# Side-chain recognition at the surface of a Fusobacterium EndoU domain

The target was a bacterial EndoU nuclease domain-containing protein from Fusobacterium: MDLLKAFKRVEDEKNYYYSKLTTTMEIGGVKFRFFPSIEYALNERAAEELQKNPLTMPIEMQEHIFGEIKRLRNGTIRATGGHAVSDQVKISDIINIQYNNVFQAKVEIYDPVTNQFILKSNNNGISTLFPLYWTRERVLIEAESAFKNKKTHSDINRLNQGYDEGKTKSGTKVDIGRKRLFPQENQ

The starting design was a 65-residue minibinder: ELFTKEQVLYELNILKNYFPDFAKEDGIDFDKVIKKVEKMEDLEKINEIIEEIHRKFIEYEKRRR

Predicted structure:
């Protein structure tokens, strides 16, 4: 008897997420396992929070999270940042995933001038990213929470590189520079 | 497949920090649950804890909506 399956099929998207205990997103053979009701509720709250409260992070920091294209005087094009999946940041070759679904992958960043995705210019194209199921609003609210509570980095090597450290309300650890914020790769 | 202890503790922290009304309505002391899980070694029992709390969260969200 399939009443539970039939019930799930007629539920709207919200009810569907709240009827699952766990779920798995799989990209490139890598599995991101999480609790969909919690993540859906948090993404929804993030959208509401962003509507009510302006961010205090510098705009350049926000832009860096979602990828930047810089055109240098010598004609060089640099793709930088890209720490969250969005319409502006595509991923390939997932290299590593952590217990909190922070992951490392090669990233391509959208260039509106050429209408092309450009491979990230440093670190062999590798970025450390927030969980792929976080919405743009979720990334911004979580990053803002870490930014507002940043402190002197506990790792002297990172401190000497110009980074403070922070922790988002979810407990995700980040490095925070002057115009950069991104999840830590070894947490 | 089982969630690691680290992931379960991460999820408990999310529930504690984001959903105090859930904790209050369902009588969950997340600080005590976190300390309990930190001392546990049986991964199957650890997963049972987060799964039961998650089932309660699903029902809480249905009541709230």
């Amino acid at each position: 008897m399939d009443l539970l399956k039939a019930f799930k099929r007629v539920e709207d998207e919200k009810n569907y997420y709240y009827s699952k205990l766990t779920t798995t997103m799989e990209i490139g053979g890598v599995k991101f396992r999480f609790f969909p009701s919690i993540e859906y509720a948090l993404n929804e709250r993030a959208a509401e929070e962003l509507q009510k409260n302006p961010l205090t992070m510098p705009i350049e920091m926000q832009e860096h999270i979602f990828g930047e294209i810089k055109r240098l005087r010598n004609g060089t094009i640099r793709a930088t940042g890209g720490h969250a999946v969005s319409d502006q940041v595509k991923i390939s070759d997932i290299i590593n995933i952590q217990y909190n679904n922070v992951f490392q992958a090669k990233v391509e960043i959208y260039d509106p001038v050429t209408n092309q995705f450009i491979l990230k210019s440093n670190n062999n194209g590798i970025s450390t990213l927030f969980p792929l199921y976080w919405t743009r609003e979720r990334v911004l609210i979580e990053a803002e929470s870490a930014f507002k509570n940043k402190k002197t980095h506990s790792d002297i090597n990172r401190l000497n590189q110009g980074y403070d450290e922070g922790k988002t309300k979810s407990g995700t650890k980040v490095d925070i520079g002057r115009k950069r914020l991104f999840p830590q790769e070894n947490q | 497949e089982l969630f690691t202890k680290e992931q379960v503790l991460y999820e408990l922290n999310i529930l504690k920090n984001y959903f105090p009304d859930f904790a209050k309505e369902d009588g969950i002391d997340f600080d005590k649950v976190i300390k309990k899980v930190e001392k546990m070694e049986d991964l199957e029992k650890i997963n049972e804890i987060i799964e039961e709390i998650h089932r309660k969260f699903i029902e809480y969200e249905k009541r709230r909506r």

The site centered on the target's Phe35 and the helix after it, which presented Ser37, Ile38, Glu39, Ala41, Leu42, Glu44 and Arg45. Around this lay Arg33 on a strand and loops bearing Leu21, Tyr99 and Ser170. The binder faced the site mainly with its first and fourth helices.

All structures and binding outcomes described here were computed, not measured. Each design was made from, and compared with, the best one so far, called the baseline.

## 1. Phe3Gln and Tyr10Gln

With Phe3Gln and Tyr10Gln, predicted binding moved downward, and the baseline stood. In the binder's opening loop, Gln3 kept the phenylalanine's contacts with target Thr22, Arg33 and Phe35. On the first helix, Tyr10 had lain against target Tyr99, Asn100, Ser170 and Gly171 and hydrogen-bonded to Thr172, whereas Gln10 reached only Asn100. Losing that broad ring was a plausible cause, although the substitutions were not separated.

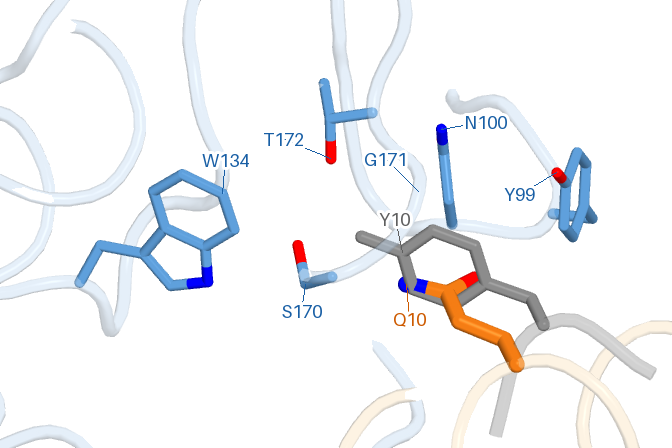
Tyr10Gln near target Tyr99, Asn100, Ser170 and Thr172, with the old side chain gray, the new one orange and target residues blue. Here and below, any dashes link polar atoms that lie close in one sampled model; only those that persist from model to model count as bonds in the text.

## 2. Glu6Lys and Tyr18His

The Glu6Lys and Tyr18His variant was a stronger predicted binder and became the baseline. Both substitutions lay on the first helix, where Lys6 touched target Tyr99 just as glutamate had. His18 kept the contacts with target Leu42 and Lys169 and the backbone hydrogen bond to Arg45. It gave up tyrosine's bond to Glu142 and hydrogen-bonded to Ser170 instead, perhaps because its shorter, polar ring suited that loop. Elsewhere, binder Arg65 gained a salt bridge with target Glu44.

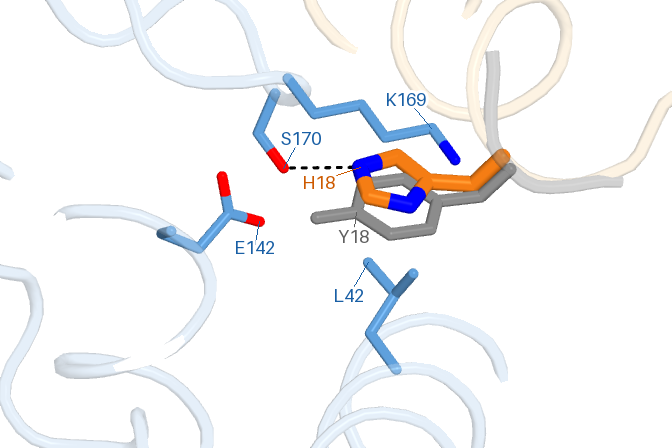
Tyr18His among target Leu42, Glu142, Lys169 and Ser170.

## 3. Leu2Lys and Arg55Lys

The form carrying Leu2Lys and Arg55Lys performed on a par with the baseline in prediction and was not retained. Binder residue 2 bonded to target Arg33 through its backbone, which either amino acid could supply. On the fourth helix, Lys55 rested against target Leu21 as arginine had.

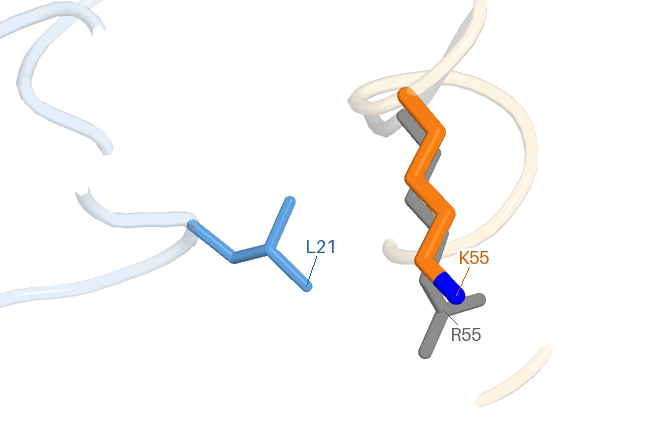
Arg55Lys beside target Leu21.

## 4. Glu11Tyr

The computed effect of Glu11Tyr on binding was favorable, and it was carried forward. On the first helix, Glu11 had touched target Phe35 while holding its negative charge close to Glu39. Tyr11 spread across target Phe34, Phe35, Ile38 and Glu39, hydrogen-bonding to Glu39 and the Phe35 backbone.

The gain probably reflected tyrosine's dual character: a ring to cover nonpolar surface, and a hydroxyl to pair with a carboxylate that had repelled its predecessor. It came despite lost contacts between the binder's fourth helix and target Leu21.

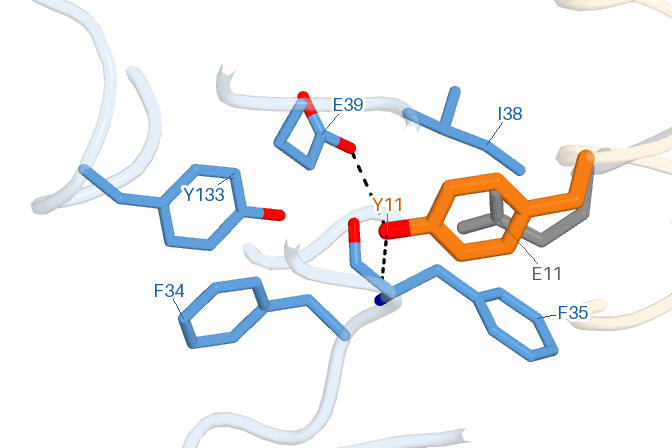
Glu11Tyr with target Phe34, Phe35, Ile38 and Glu39.

## 5. Phe57Gln and Arg65Tyr

Once Phe57Gln and Arg65Tyr were in the sequence, predicted affinity was lower, and both were dropped. From the fourth helix, Phe57 had covered target Ser37, Ile38 and Ala41; Gln57 hydrogen-bonded to Ser37 and touched Ile38 but left Ala41. At the binder's C-terminus, Tyr65 reduced the salt bridge with target Glu44 to a hydrogen bond. Either the lost nonpolar cover or the lost charge pair could have been responsible.

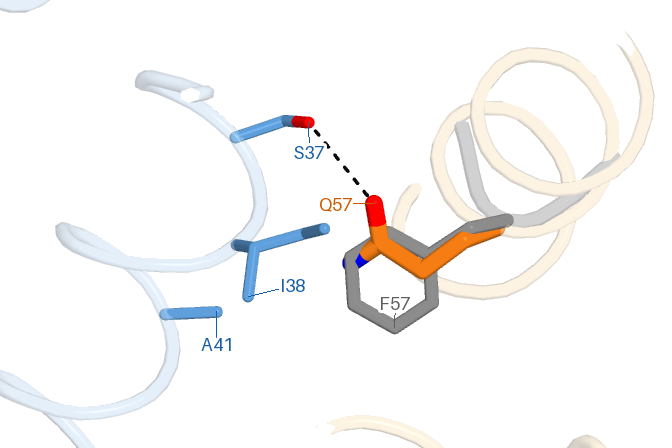
Phe57Gln over target Ser37, Ile38 and Ala41.

## 6. His54Val and Lys62Arg

His54Val and Lys62Arg shifted predicted binding upward, giving a new baseline. On the fourth helix, Val54 kept histidine's contacts with target Leu21 and Phe35 but gave up Ile38 and a hydrogen bond to Ser37. Binder Arg55 now met target Leu21, and binder Ile58 met Ser37. Residue 62 had no lasting contact before or after.

A compact nonpolar group may have let the helix settle better against the target, although a contribution from Arg62 could not be excluded.

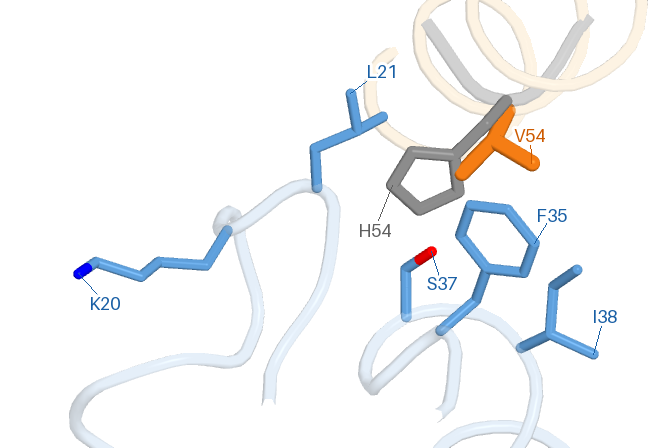
His54Val among target Leu21, Phe35, Ser37 and Ile38.

## 7. Lys6Glu

The Lys6Glu variant was computed to be an equivalent binder, so lysine stayed. Either residue leaned against target Tyr99, apparently regardless of charge. This reversal suggested that Tyr18His had supplied the gain in design 2, though the surrounding sequence had since changed.

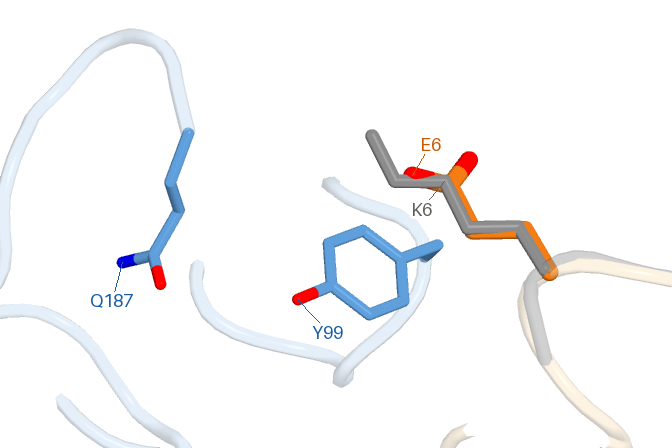
Lys6Glu near target Tyr99 and Gln187.

## 8. Glu1Met

In prediction, the Glu1Met form matched the baseline, which was kept. Methionine preserved the backbone hydrogen bond to target Arg33 and added nonpolar contact with it. At a probably mobile chain end, that extra contact seemed to count for little.

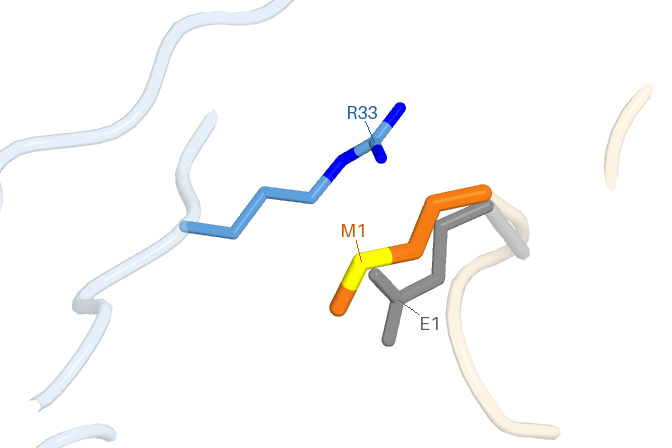
Glu1Met beside target Arg33.

## 9. Ile58Met

Ile58Met had no net effect on modelled binding and was set aside. The longer side chain, on the fourth helix, left target Ser37 for Ser19 and Leu21, apparently trading one modest contact patch for another.

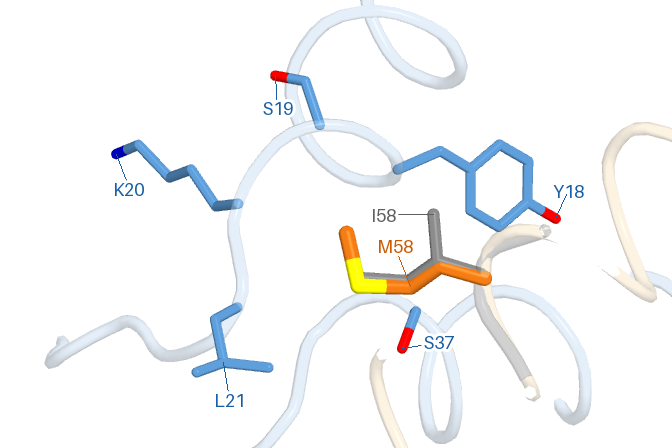
Ile58Met near target Ser19, Leu21 and Ser37.

## 10. Ile14Tyr and Arg64Leu

With Ile14Tyr and Arg64Leu in place, expected affinity fell, and the baseline stood. Ile14, on the first helix, had touched only target Ser170. Tyr14 also reached Ile38, Glu39 and Leu42 and hydrogen-bonded to Glu39 and Arg138. However, binder Tyr11 lost its hold on Phe34 and Ile38 and its own bond to Glu39. Leu64 removed a positive charge near target Arg45 and made no stable contact.

The two tyrosines, a helical turn apart, appeared to compete for the same surface, although Leu64 was not tested alone.

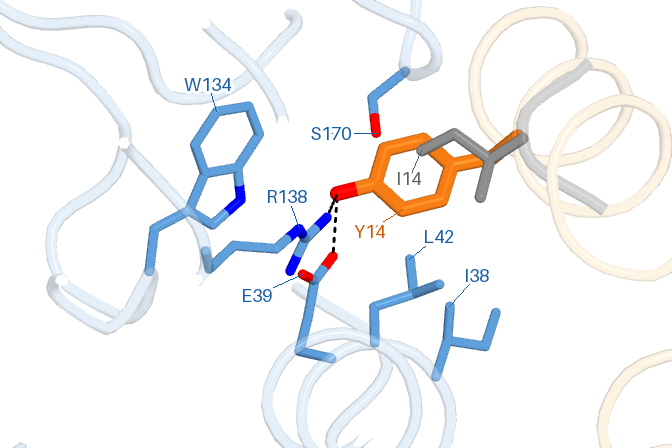
Ile14Tyr with target Ile38, Glu39, Leu42, Arg138 and Ser170.

## 11. Val54Gln and Phe57Ile

Val54Gln and Phe57Ile sent predicted binding sharply downward, and neither was kept. Gln54 retained target Leu21 and Phe35, added Ile38, and hydrogen-bonded to Ser37 and the Leu21 backbone, much as the original histidine had. Ile57 lost all of phenylalanine's contacts with target Ser37, Ile38 and Ala41.

New salt bridges elsewhere, to target Arg45 and Glu48, did not compensate. Together with design 5, this pointed to a need for the ring's reach at 57, though returning a polar group to 54 may also have hurt.

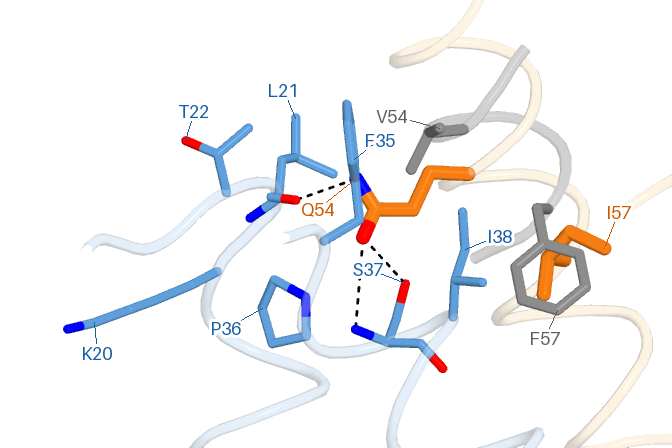
Val54Gln and Phe57Ile facing target Leu21, Phe35, Ser37 and Ile38.

## 12. Tyr10His

The Tyr10His variant was predicted to bind about as well as the baseline and was not adopted. Histidine preserved the contacts with target Tyr99 and Asn100, the only ones Tyr10 still made. Since glutamine had lost Tyr99 in design 1, a flat ring may have been what this position needed.

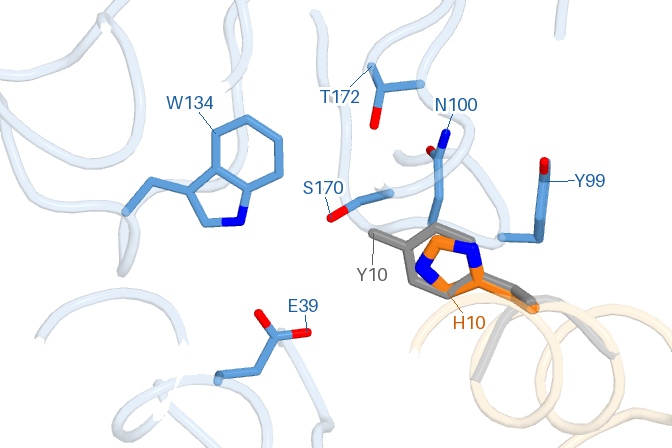
Tyr10His beside target Tyr99 and Asn100.

## 13. Phe3Val and Gln7Met

The form with Phe3Val and Gln7Met came out level in predicted binding, leaving the baseline unchanged. Val3 kept target Arg33 and Phe35 but no longer reached Thr22 or Phe34. On the first helix, Met7 exchanged glutamine's contact with target Tyr99 for one with Arg33. A large ring at 3 thus seemed dispensable, at least alongside Met7.

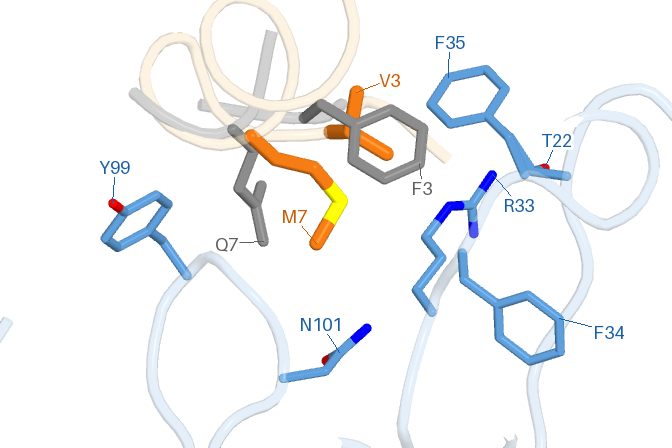
Phe3Val and Gln7Met near target Thr22, Arg33, Phe34, Phe35 and Tyr99.

## 14. Phe3Trp and Leu15Gly

The joint computed effect of Phe3Trp and Leu15Gly was neutral, and neither was carried forward. Trp3 covered the same target residues as phenylalanine, Thr22 and Arg33 through Phe35. Gly15, on the first helix, gave up leucine's contact with target Ile38. New contacts from binder Ile14 to target Leu42, and binder Asp21 to target Arg45, may have offset that loss.

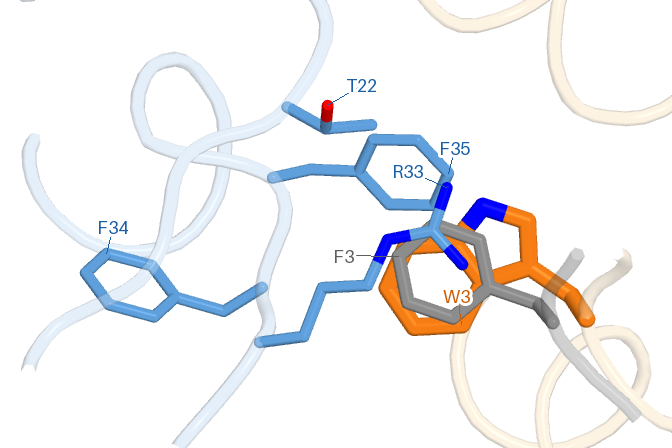
Phe3Trp against target Thr22, Arg33, Phe34 and Phe35.

## 15. Arg65Lys

After Arg65Lys, predicted affinity was essentially unchanged, and arginine remained. Lysine lost the hydrogen bond and packing with the target's Tyr18 but kept the salt bridge to Glu44. The charge pair, absent with tyrosine in design 5, therefore looked like the more useful interaction.

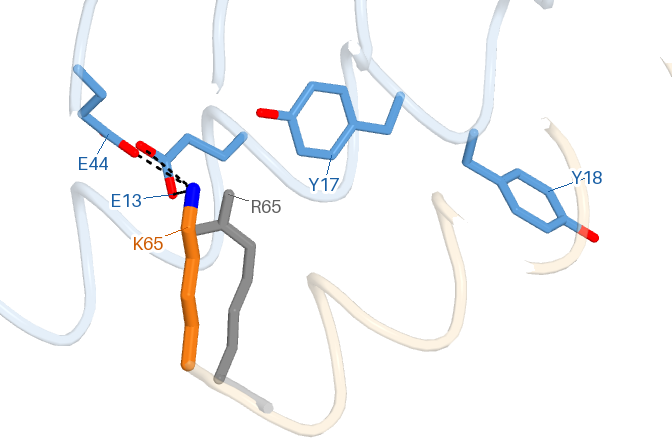
Arg65Lys near target Tyr18 and Glu44.

## 16. Phe19Tyr and Glu51Ser

Phe19Tyr and Glu51Ser moved predicted binding in neither direction and were not retained. Just beyond the first helix, Tyr19 held target Leu42 and Arg45 but lost Ala41. On the fourth helix, Ser51 only grazed target Leu21, where glutamate had rested. Both lost contacts appeared to be minor.

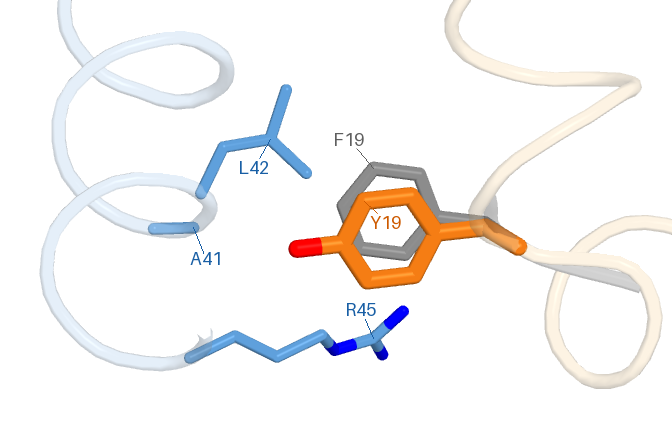
Phe19Tyr beside target Ala41, Leu42 and Arg45.

## 17. Lys6Met and Glu51Lys

The Lys6Met and Glu51Lys variant equalled the baseline in modelled binding and did not replace it. Met6 still touched target Tyr99, and Lys51 still touched target Leu21. Both partners were uncharged, which probably explained the indifference to charge.

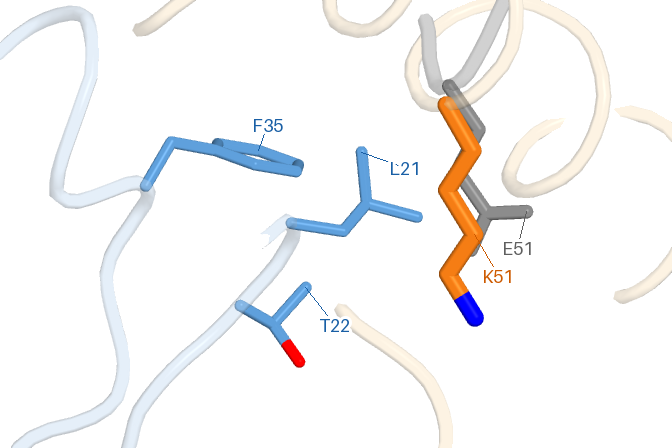
Glu51Lys near target Leu21, Thr22 and Phe35.

## 18. Ile58Val

The Ile58Val form performed comparably to the baseline in prediction, and isoleucine stayed. Valine merely brushed the target's Tyr18 and Ser37, where isoleucine had sat against Ser37. With methionine also tolerated, side-chain size seemed to matter little here.

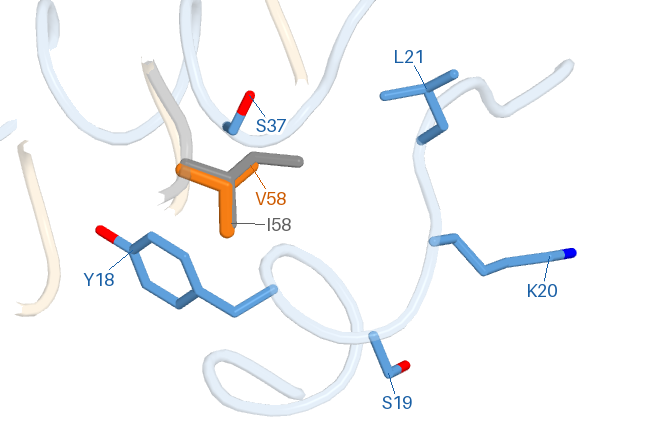
Ile58Val near target Tyr18 and Ser37.

## What this target wants from a binder

The best design overall was design 6, carrying Glu6Lys, Glu11Tyr, Tyr18His, His54Val and Lys62Arg. Its predicted binding was far better than the starting design's, and its interface was modelled with confidence.

Its sequence was: ELFTKKQVLYYLNILKNHFPDFAKEDGIDFDKVIKKVEKMEDLEKINEIIEEIVRKFIEYERRRR

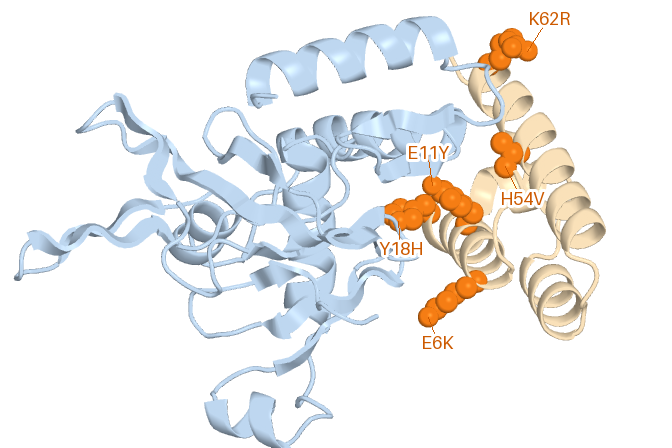
The final complex, with the target pale blue, the binder pale orange and side chains that differ from the start as orange spheres.

The predictions favored covering the target's nonpolar surface around Phe35 and Ile38, with polar partners at its edges. The clearest evidence was for tyrosine at binder position 11, which covered that surface and hydrogen-bonded to target Glu39. Less direct evidence favored histidine at 18 beside target Ser170, a compact nonpolar residue at 54 against Leu21 and Phe35, and phenylalanine at 57 over Ser37, Ile38 and Ala41. A ring at 10 beside target Tyr99 and a positive charge at 65 near Glu44 also appeared worth keeping. Binder positions 1, 2, 6, 51, 55 and 58 tolerated the substitutions tried.

The predictions argued against an acidic residue at 11 and, from paired substitutions, against a bulky neighbor at 14 or removal of the rings at 10 and 57. Added hydrogen bonds did not rescue designs that gave up existing nonpolar cover.